A nanobody against a bacterial MoaD/ThiS family protein

The target is a bacterial protein of the MoaD/ThiS family, with the sequence: MNKLQVLGRAGHTELVWEREKVEEEDPETLEVIAEAERIVNEAFARGQAVFRLDDPDGTAERIHEFDATAPLTVVVPRIAGG

The binder is a nanobody (VHH), which starts as: QVQLQESGGGLVQAGGSLRLSCAKSGRTDSLKTTGWFRQAPGKEREFVAAISRSGLATNYADSVKGRFTILRDKGMNTAYLQMNSLEPEDTAVYYCAATTVLLGTEEEYAFWGQGTQVTVSS

Structure prediction before any mutation:
């Protein structure tokens, strides 16, 4: 299972997908991945930090491009003033 | 076209739980997201939660995250809002809405139910 979590002041968005459904070319799965990529690229454009975690106990790694194969991708909100 | 009908509203004491249902009928094949909104007297309508058709995408307002859960039954074209730890400030008319956009902003929701009243007493 692959996941994007977007943490924000307006709420919390979560997008999830499965490799098997990508391999089946499931239309909703492909649409969710496209939306995840759009969100992450928008975050990069705004200067927001984006992190990858390969397992729940792993160290977050800052990334600079979207990877649909990552187990977890996290977009953090931009810190005002900073 | 598309019809949305909410049910499950009522009177509940603070700390209690309530489950709302939204039945969708008509030409629903183009709908991608079902959402819940609420409007308290004298306030503007506000977003509560949304879920995509497959359940792969969700969004929650900060004020309800951890207390409310949006669920769906794809086979019966029904969405649910499980509301736990209710407080008087949750008192409102709750509306089910649907859009052809994945998650979407409130302005993109084209189809709305008539609303169901939730009243949380102290």
């Amino acid at each position: 299972m692959n996941k994007l979590q977007v943490l924000g002041r307006a709420g919390h968005t979560e997008l999830v997908w499965e490799r098997e459904k990508v391999e089946e070319e499931d239309p909703e799965t492909l649409e969710v991945i496209a939306e995840a990529e759009r969100i992450v690229n928008e975050a990069f454009a705004r200067g927001q930090a984006v992190f990858r975690l390969d397992d729940p106990d792993g160290t977050a790694e800052r990334i600079h491009e979207f990877d649909a194969t990552a187990p977890l991708t996290v977009v953090v909100p931009r810190i005002a003033g900073g | 076209q598309v019809q949305l009908q909410e049910s499950g509203g009522g009177l509940v004491q603070a700390g209690g739980s309530l489950r709302l249902s939204c039945a969708k009928s008509g030409r629903t094949d183009s709908l991608k997201t079902t959402g819940w909104f609420r409007q308290a007297p004298g306030k503007e309508r506000e977003f509560v939660a949304a879920i995509s058709r497959s359940g792969l995408a969700t969004n929650y307002a900060d004020s309800v995250k951890g207390r409310f859960t949006i669920l769906r039954d794809k086979g019966m074209n029904t969405a649910y809002l499980q509301m736990n730890s209710l407080e008087p400030e949750d008192t409102a008319v709750y509306y089910c809405a649907a859009t052809t956009v994945l998650l979407g902003t409130e302005e993109e929701y084209a189809f709305w139910g008539q609303g169901t009243q939730v009243t949380v007493s102290s």

The site combines a target strand, His12 to Val16, with a helix bearing Glu28, Thr29, Glu31, Val32 and Glu35. In the starting design, the binder's Leu56, Thr58 and Tyr60 pair backbone to backbone with the target's Val16, Glu14 and His12, as neighbouring strands do in a sheet. The binder's Lys32 (CDR1), Ser54 (CDR2) and Leu102 (CDR3) meet the acidic helix. Residues are numbered sequentially along each chain, not by an antibody scheme. Every structure and every effect on binding described here is computed, not measured.

Each round makes swaps in the binder and compares the variant with the running best, which at first is the starting design.

Round 1. S54I+T58V+L103F alters CDR2 and CDR3. The binder's Ser54 hydrogen-bonds to the target's Glu28, Thr58 pairs with the backbone of Glu14, and Leu103 only brushes Thr13 and Leu15. The variant ranks far lower. It has no reliably modelled position on the target, so there are no new contacts to read. Losing two hydroxyls beside acidic residues may be costly, as may the larger ring at 103, but the effects cannot be separated.

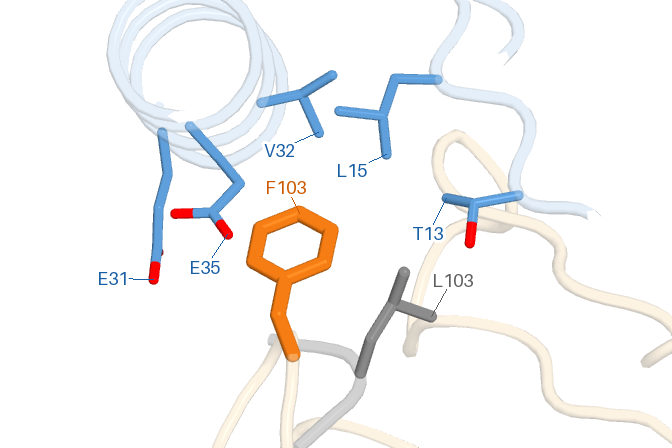
L103F near the target's Thr13, Leu15, Glu31, Val32 and Glu35, with the old side chain in gray, the new one in orange and target residues in blue. Throughout, dashed lines are the polar contacts of just the one model drawn; the description keeps to bonds found in a majority of the models.

Round 2. S52A+T58V+L102G changes Ser52, at the fringe of the target's Glu28, the strand-pairing Thr58, and Leu102, which rests against Glu31, Val32 and Glu35 of the target helix. Predicted binding is much weaker, and the model finds no trustworthy complex. Glycine removes the whole side chain that covered this part of the helix, a plausible cause. T58V also appears in round 1, however, and is not tested alone.

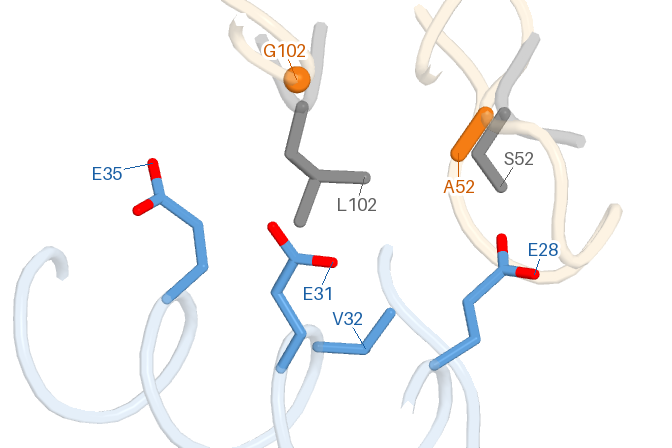
L102G and S52A laid onto the earlier design's pose, with the target's Glu28, Glu31, Val32 and Glu35.

Round 3. K32Y+S52N replaces the binder's Lys32, which forms a salt bridge with the target's Glu31, and Ser52, which lightly touches Glu28. The pair ranks far below the running best and yields no dependable binding geometry. Tyrosine cannot supply the positive charge that complements Glu31, and asparagine needs more room than serine. Either could be responsible.

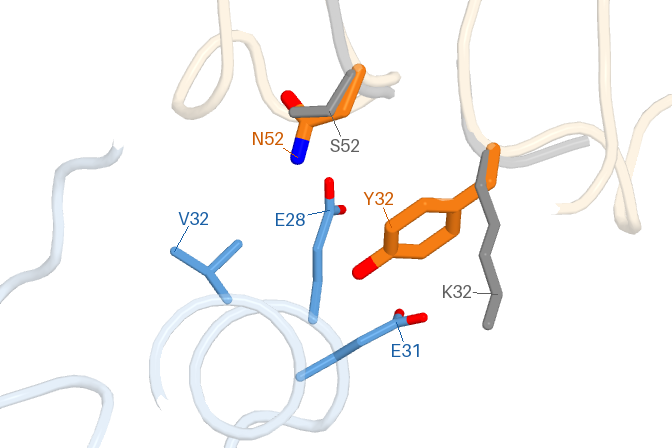
K32Y and S52N laid onto the earlier design's pose, with the target's Glu28, Glu31 and Val32.

Round 4. S54K+T58F+L103I revisits Ser54, hydrogen-bonded to the target's Glu28, Thr58, paired with Glu14, and Leu103, loosely beside Thr13 and Leu15. This variant is predicted to bind more tightly and becomes the running best. Lys54 keeps the backbone hydrogen bond to Glu28 and reaches the target's Asp26 for a salt bridge. Phe58 preserves the strand pairing while lying against Glu14, and Ile103 meets Glu35. The binder's Leu56 trades its contact with Val32 for contact and a backbone hydrogen bond with Glu28. A positive charge suits this acidic patch, though the gain belongs to the three swaps together.

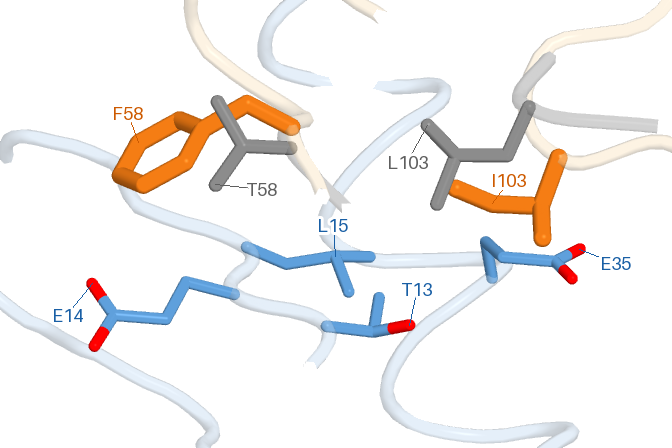
T58F and L103I, with the target's Thr13, Glu14, Leu15 and Glu35.

Round 5. G55R+L56F+L102V changes Gly55, whose backbone hydrogen-bonds to the target's Glu28, and two leucines. Leu56 pairs with Val16 and nestles against Val16, Glu28 and Thr29, while Leu102 covers Glu31, Val32 and Glu35. The design drops far down the ranking, with no credible placement on the target. Arginine and phenylalanine may crowd CDR2 where it fits between strand and helix, and valine may be too short at 102.

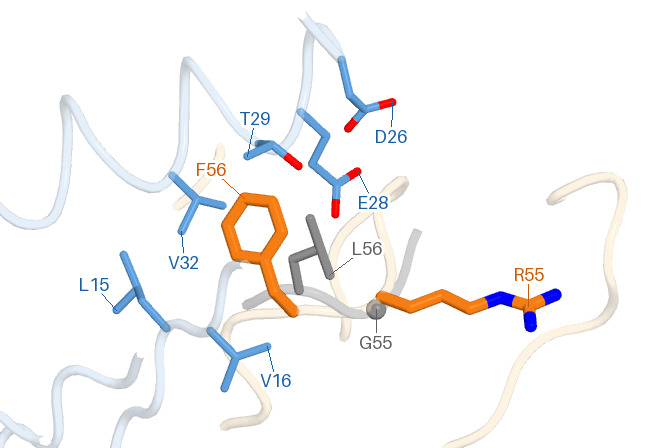
L56F and G55R laid onto the earlier design's pose, with the target's Leu15, Val16, Asp26, Glu28, Thr29 and Val32.

Round 6. N59R replaces a CDR2 asparagine that touches and hydrogen-bonds to Thr13 on the target strand. Tighter binding is predicted, and the swap joins the running best. Arg59 keeps both interactions with Thr13 and extends to the target's Ala10, while the binder's Leu102 and Ile103 lose contact with Glu35. As the only swap, it earns the credit. Arginine's longer reach probably helps, and its charge may suit a generally acidic target, although no new salt bridge appears.

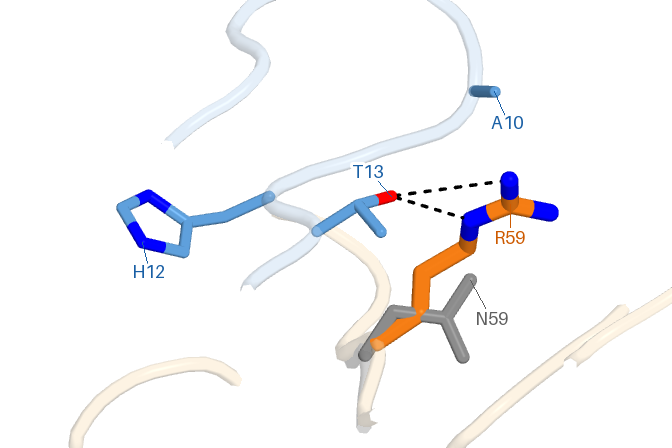
N59R, with the target's Ala10, His12 and Thr13.

Round 7. K54G removes the side chain that bridges to the target's Asp26 and leans on Glu28. The ranking is essentially unchanged, so Lys54 stays. Gly54 retains the backbone hydrogen bond to Glu28. The binder's Ser52 and Leu56 lose their hydrogen bonds to that residue, and Leu56 leaves Thr29, but new contacts form between Leu56 and Val32, Ala57 and Leu15, and Leu102 and Glu35. The salt bridge is dispensable in this background, perhaps because the new packing compensates.

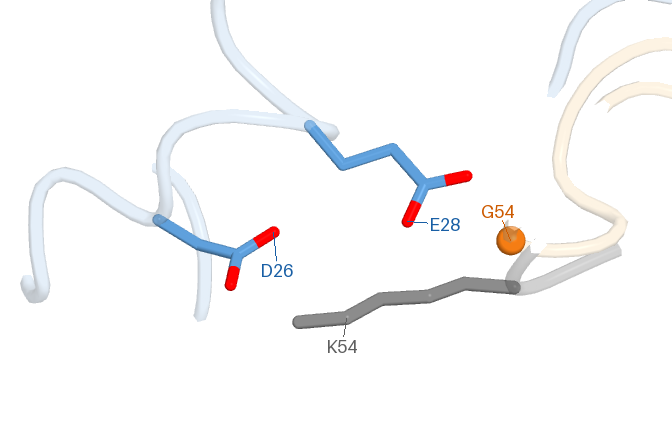
K54G, with the target's Asp26 and Glu28.

Round 8. F58T+I103L restores two starting residues. Phe58 pairs with and lies against the target's Glu14, while Ile103 by now has no lasting contact with the target. The variant ranks higher and is carried forward. Thr58 keeps the backbone pairing, and Leu103 again grazes Thr13 and Leu15. Lys54 settles against Asp26 and Leu102 regains Glu35, whereas Arg59 gives up its packing against Ala10 and Thr13 but keeps its hydrogen bond. Threonine's preference for strands may contribute, though neither reversal is isolated. The result suggests that the gain in round 4 owed more to Lys54 than to its companions.

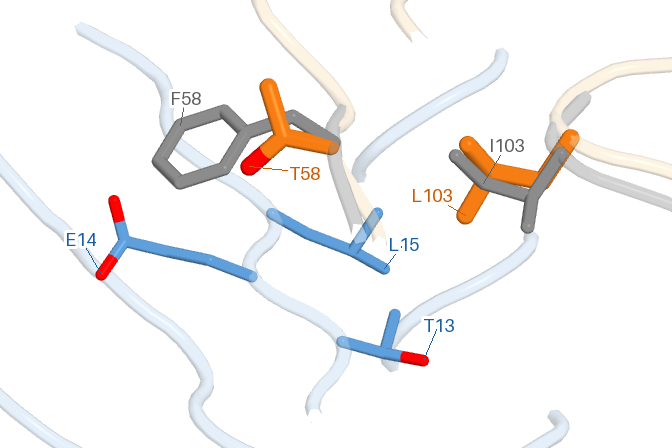
F58T and I103L, with the target's Thr13, Glu14 and Leu15.

Round 9. S52N+G55L enlarges two small CDR2 residues: Ser52, now hydrogen-bonded to the target's Glu28, and Gly55, which just skims it. The variant is predicted to bind far more weakly, and its position on the target is uncertain. The loop around Glu28 may have little room to spare, or may need a backbone shape that glycine adopts most easily.

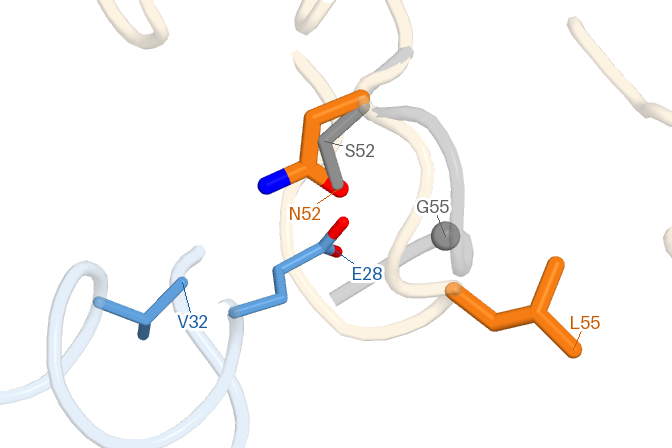
G55L and S52N laid onto the earlier design's pose, with the target's Glu28 and Val32.

Round 10. K54G+R59N+G104S alters Lys54, engaged with the target's Asp26 and Glu28, Arg59, hydrogen-bonded to Thr13, and Gly104, a CDR3 residue with no persistent target contact. It ranks much lower. Gly54 still bonds to Glu28 through its backbone and Asn59 to Thr13, while Ser104 stays clear of the target. The visible loss is the link to Asp26, which proved expendable in round 7, so the contacts explain little. Undoing the gain of round 6, shedding two positive charges and restricting CDR3 could all contribute.

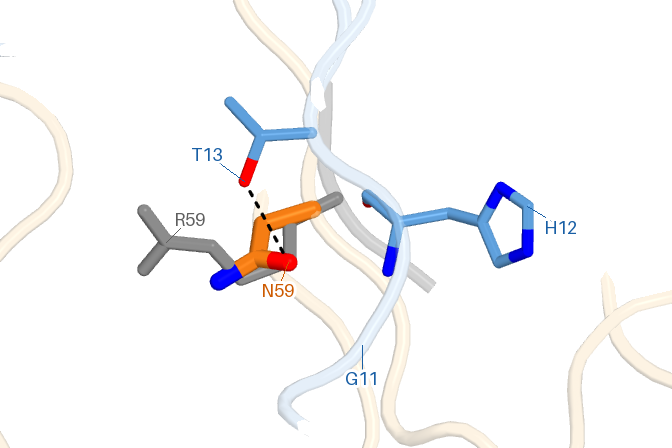
R59N, with the target's Gly11, His12 and Thr13.

Round 11. R53K exchanges one basic residue for another where the binder's backbone hydrogen-bonds to the target's Glu28. Predicted binding stays about level, and Arg53 is retained. Lys53 makes only glancing contact with Glu28. That hydrogen bond seems to matter little on its own, and the preserved charge may be enough.

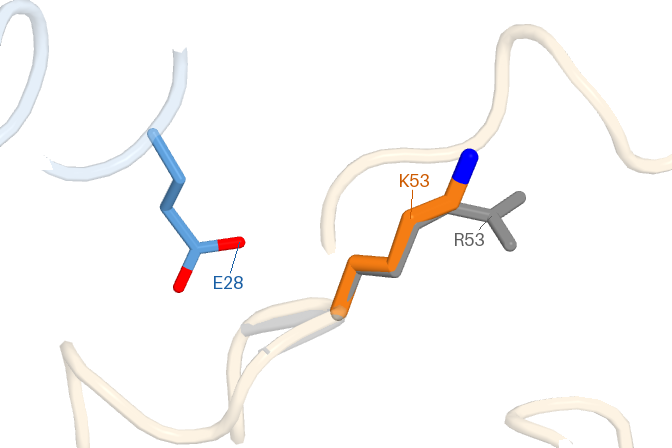
R53K, with the target's Glu28.

Round 12. K32Q+G55E+L102I changes Lys32, salt-bridged to the target's Glu31, Gly55, at the edge of Glu28, and Leu102, set against Glu31, Val32 and Glu35. The combination falls far below the running best. Gln32 offers Glu31 only a neutral hydrogen bond, Glu55 brushes Glu28, and Ile102 keeps the leucine's partners. Leu56 gains Val32 but loses its backbone bond to Glu28, and Lys54 no longer rests against Asp26. Removing a positive charge and adding a negative one beside an acidic helix is a likely penalty, possibly compounded by the loss of glycine.

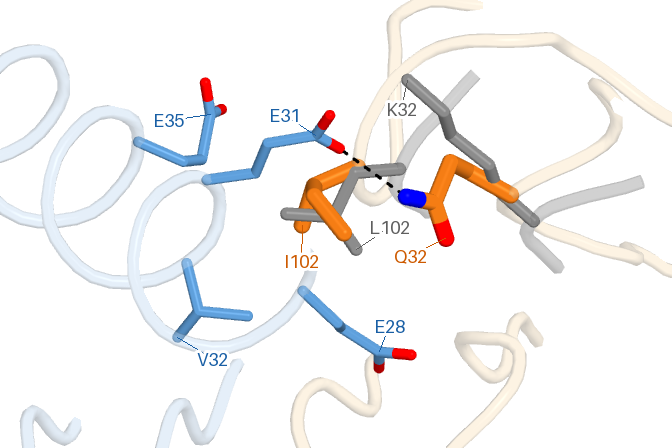
L102I and K32Q, with the target's Glu28, Glu31, Val32 and Glu35.

Round 13. G55S+L56M+L102I again varies Gly55, beside the target's Glu28, and Leu102, on the helix. It also replaces Leu56, which pairs with Val16, bonds to Glu28 and touches Glu28 and Thr29. The model predicts weaker binding. Ser55 grazes Val16, Met56 keeps the pairing and adds Val32, and Ile102 holds only Glu35. Arg53 gains a salt bridge with Glu28 and Ala57 meets Leu15, but the hydrogen bonds to Glu28 from positions 52, 54 and 56 disappear. The new contacts apparently fail to repay the disturbed loop and the reduced cover of the helix.

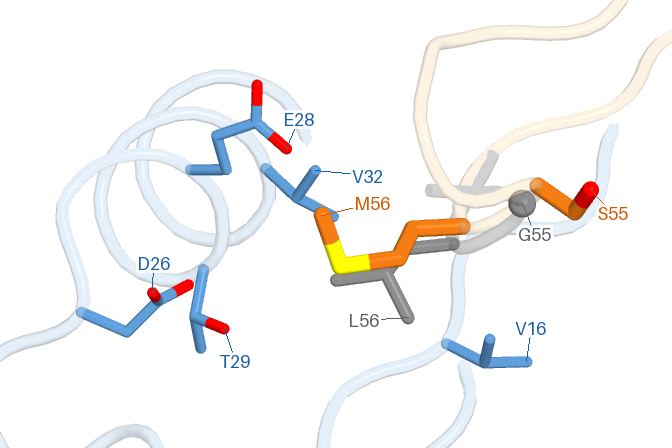
L56M and G55S, with the target's Val16, Asp26, Glu28, Thr29 and Val32.

Round 14. L56I moves the branch point of the leucine that sits against the target's Glu28 and Thr29, and whose backbone bonds to Val16 and Glu28. This variant ranks lower. Ile56 keeps the Val16 pairing and adds contact with Val32, but loses the backbone bond to Glu28, and Lys54 packs less closely with Asp26. Similar losses occur without penalty in round 7, so they are an incomplete explanation. Leucine's particular shape may simply fit best between strand and helix.

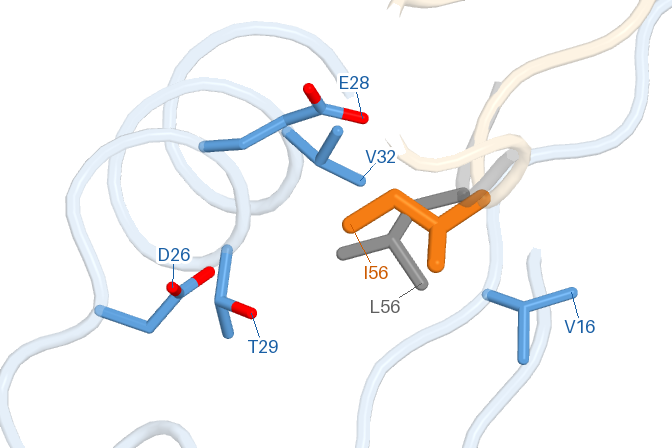
L56I, with the target's Val16, Asp26, Glu28, Thr29 and Val32.

Round 15. L102F puts an aromatic ring in place of the leucine covering the target's Glu31, Val32 and Glu35. The two designs rank about equally, and Leu102 stays. Phe102 touches the same residues, while Leu56 gains Val32 and Lys54 eases away from Asp26. This surface, made of a valine and the nonpolar stems of glutamates, seems to accept a larger hydrophobic group without rewarding it.

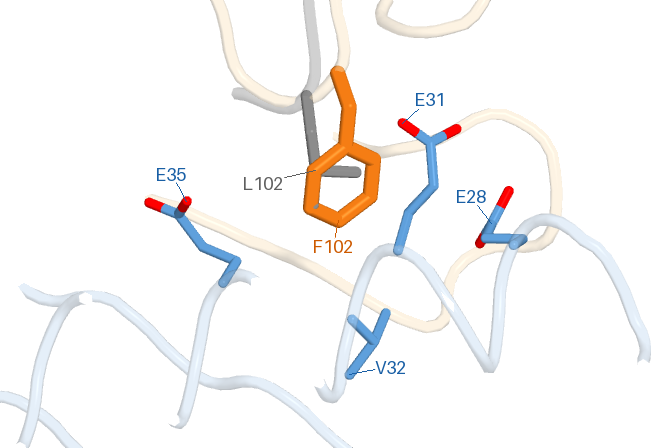
L102F, with the target's Glu28, Glu31, Val32 and Glu35.

Round 16. G55P substitutes proline for the glycine that skirts the target's Glu28. Binding is predicted to be far weaker, and no convincing complex emerges. Proline restricts the backbone and lacks an amide hydrogen, so it probably disrupts the turn that presents CDR2 to Glu28. This fits the poor showing of every other variant lacking Gly55, although only here is the position changed alone.

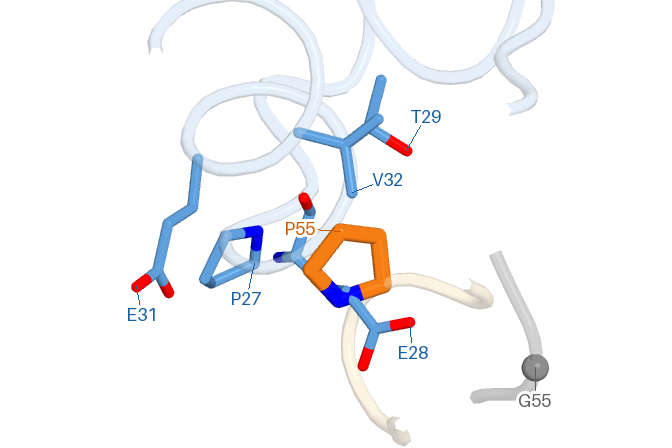
G55P laid onto the earlier design's pose, with the target's Pro27, Glu28, Thr29, Glu31 and Val32.

The best design overall is that of round 8, which differs from the start only by S54K+N59R. It ranks far higher than the starting design, and its interface is predicted with confidence. Its sequence is: QVQLQESGGGLVQAGGSLRLSCAKSGRTDSLKTTGWFRQAPGKEREFVAAISRKGLATRYADSVKGRFTILRDKGMNTAYLQMNSLEPEDTAVYYCAATTVLLGTEEEYAFWGQGTQVTVSS

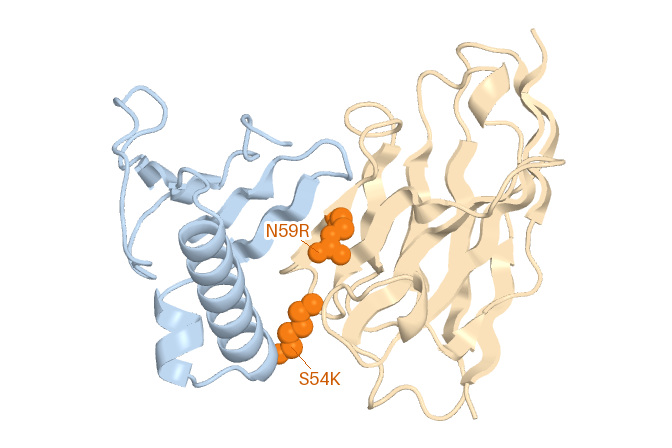
The whole final complex, with the target in pale blue, the binder in pale orange and the side chains that differ from the start as orange spheres.

Against this target, the predictions favor a binder that pairs with the exposed strand and brings positive charge to the acidic helix. The binder's Leu56, Thr58 and Tyr60 carry the backbone pairing with the target's Val16, Glu14 and His12, and Asp62 and Lys65 add contacts with His12. Position 56 does best with leucine, and position 59 with arginine, which hydrogen-bonds to Thr13. Threonine at 58 and leucine at 103 are preferred, as a pair, to phenylalanine and isoleucine.

Around the target's Glu28, the favored loop has a small serine at 52, arginine or lysine at 53, and glycine at 55. Lysine at 54 reaches Asp26, although glycine does as well in one background. Further along the helix, Lys32 complements the target's Glu31, and position 102 suits a sizeable hydrophobic side chain, leucine or phenylalanine, over Val32.

The clearest swaps to avoid are proline at 55 and isoleucine at 56. On the weaker evidence of combined swaps, the predictions also disfavor other replacements of Gly55 or Ser52, loss of the charge at 32, valine at 58, and a smaller or β-branched residue at 102.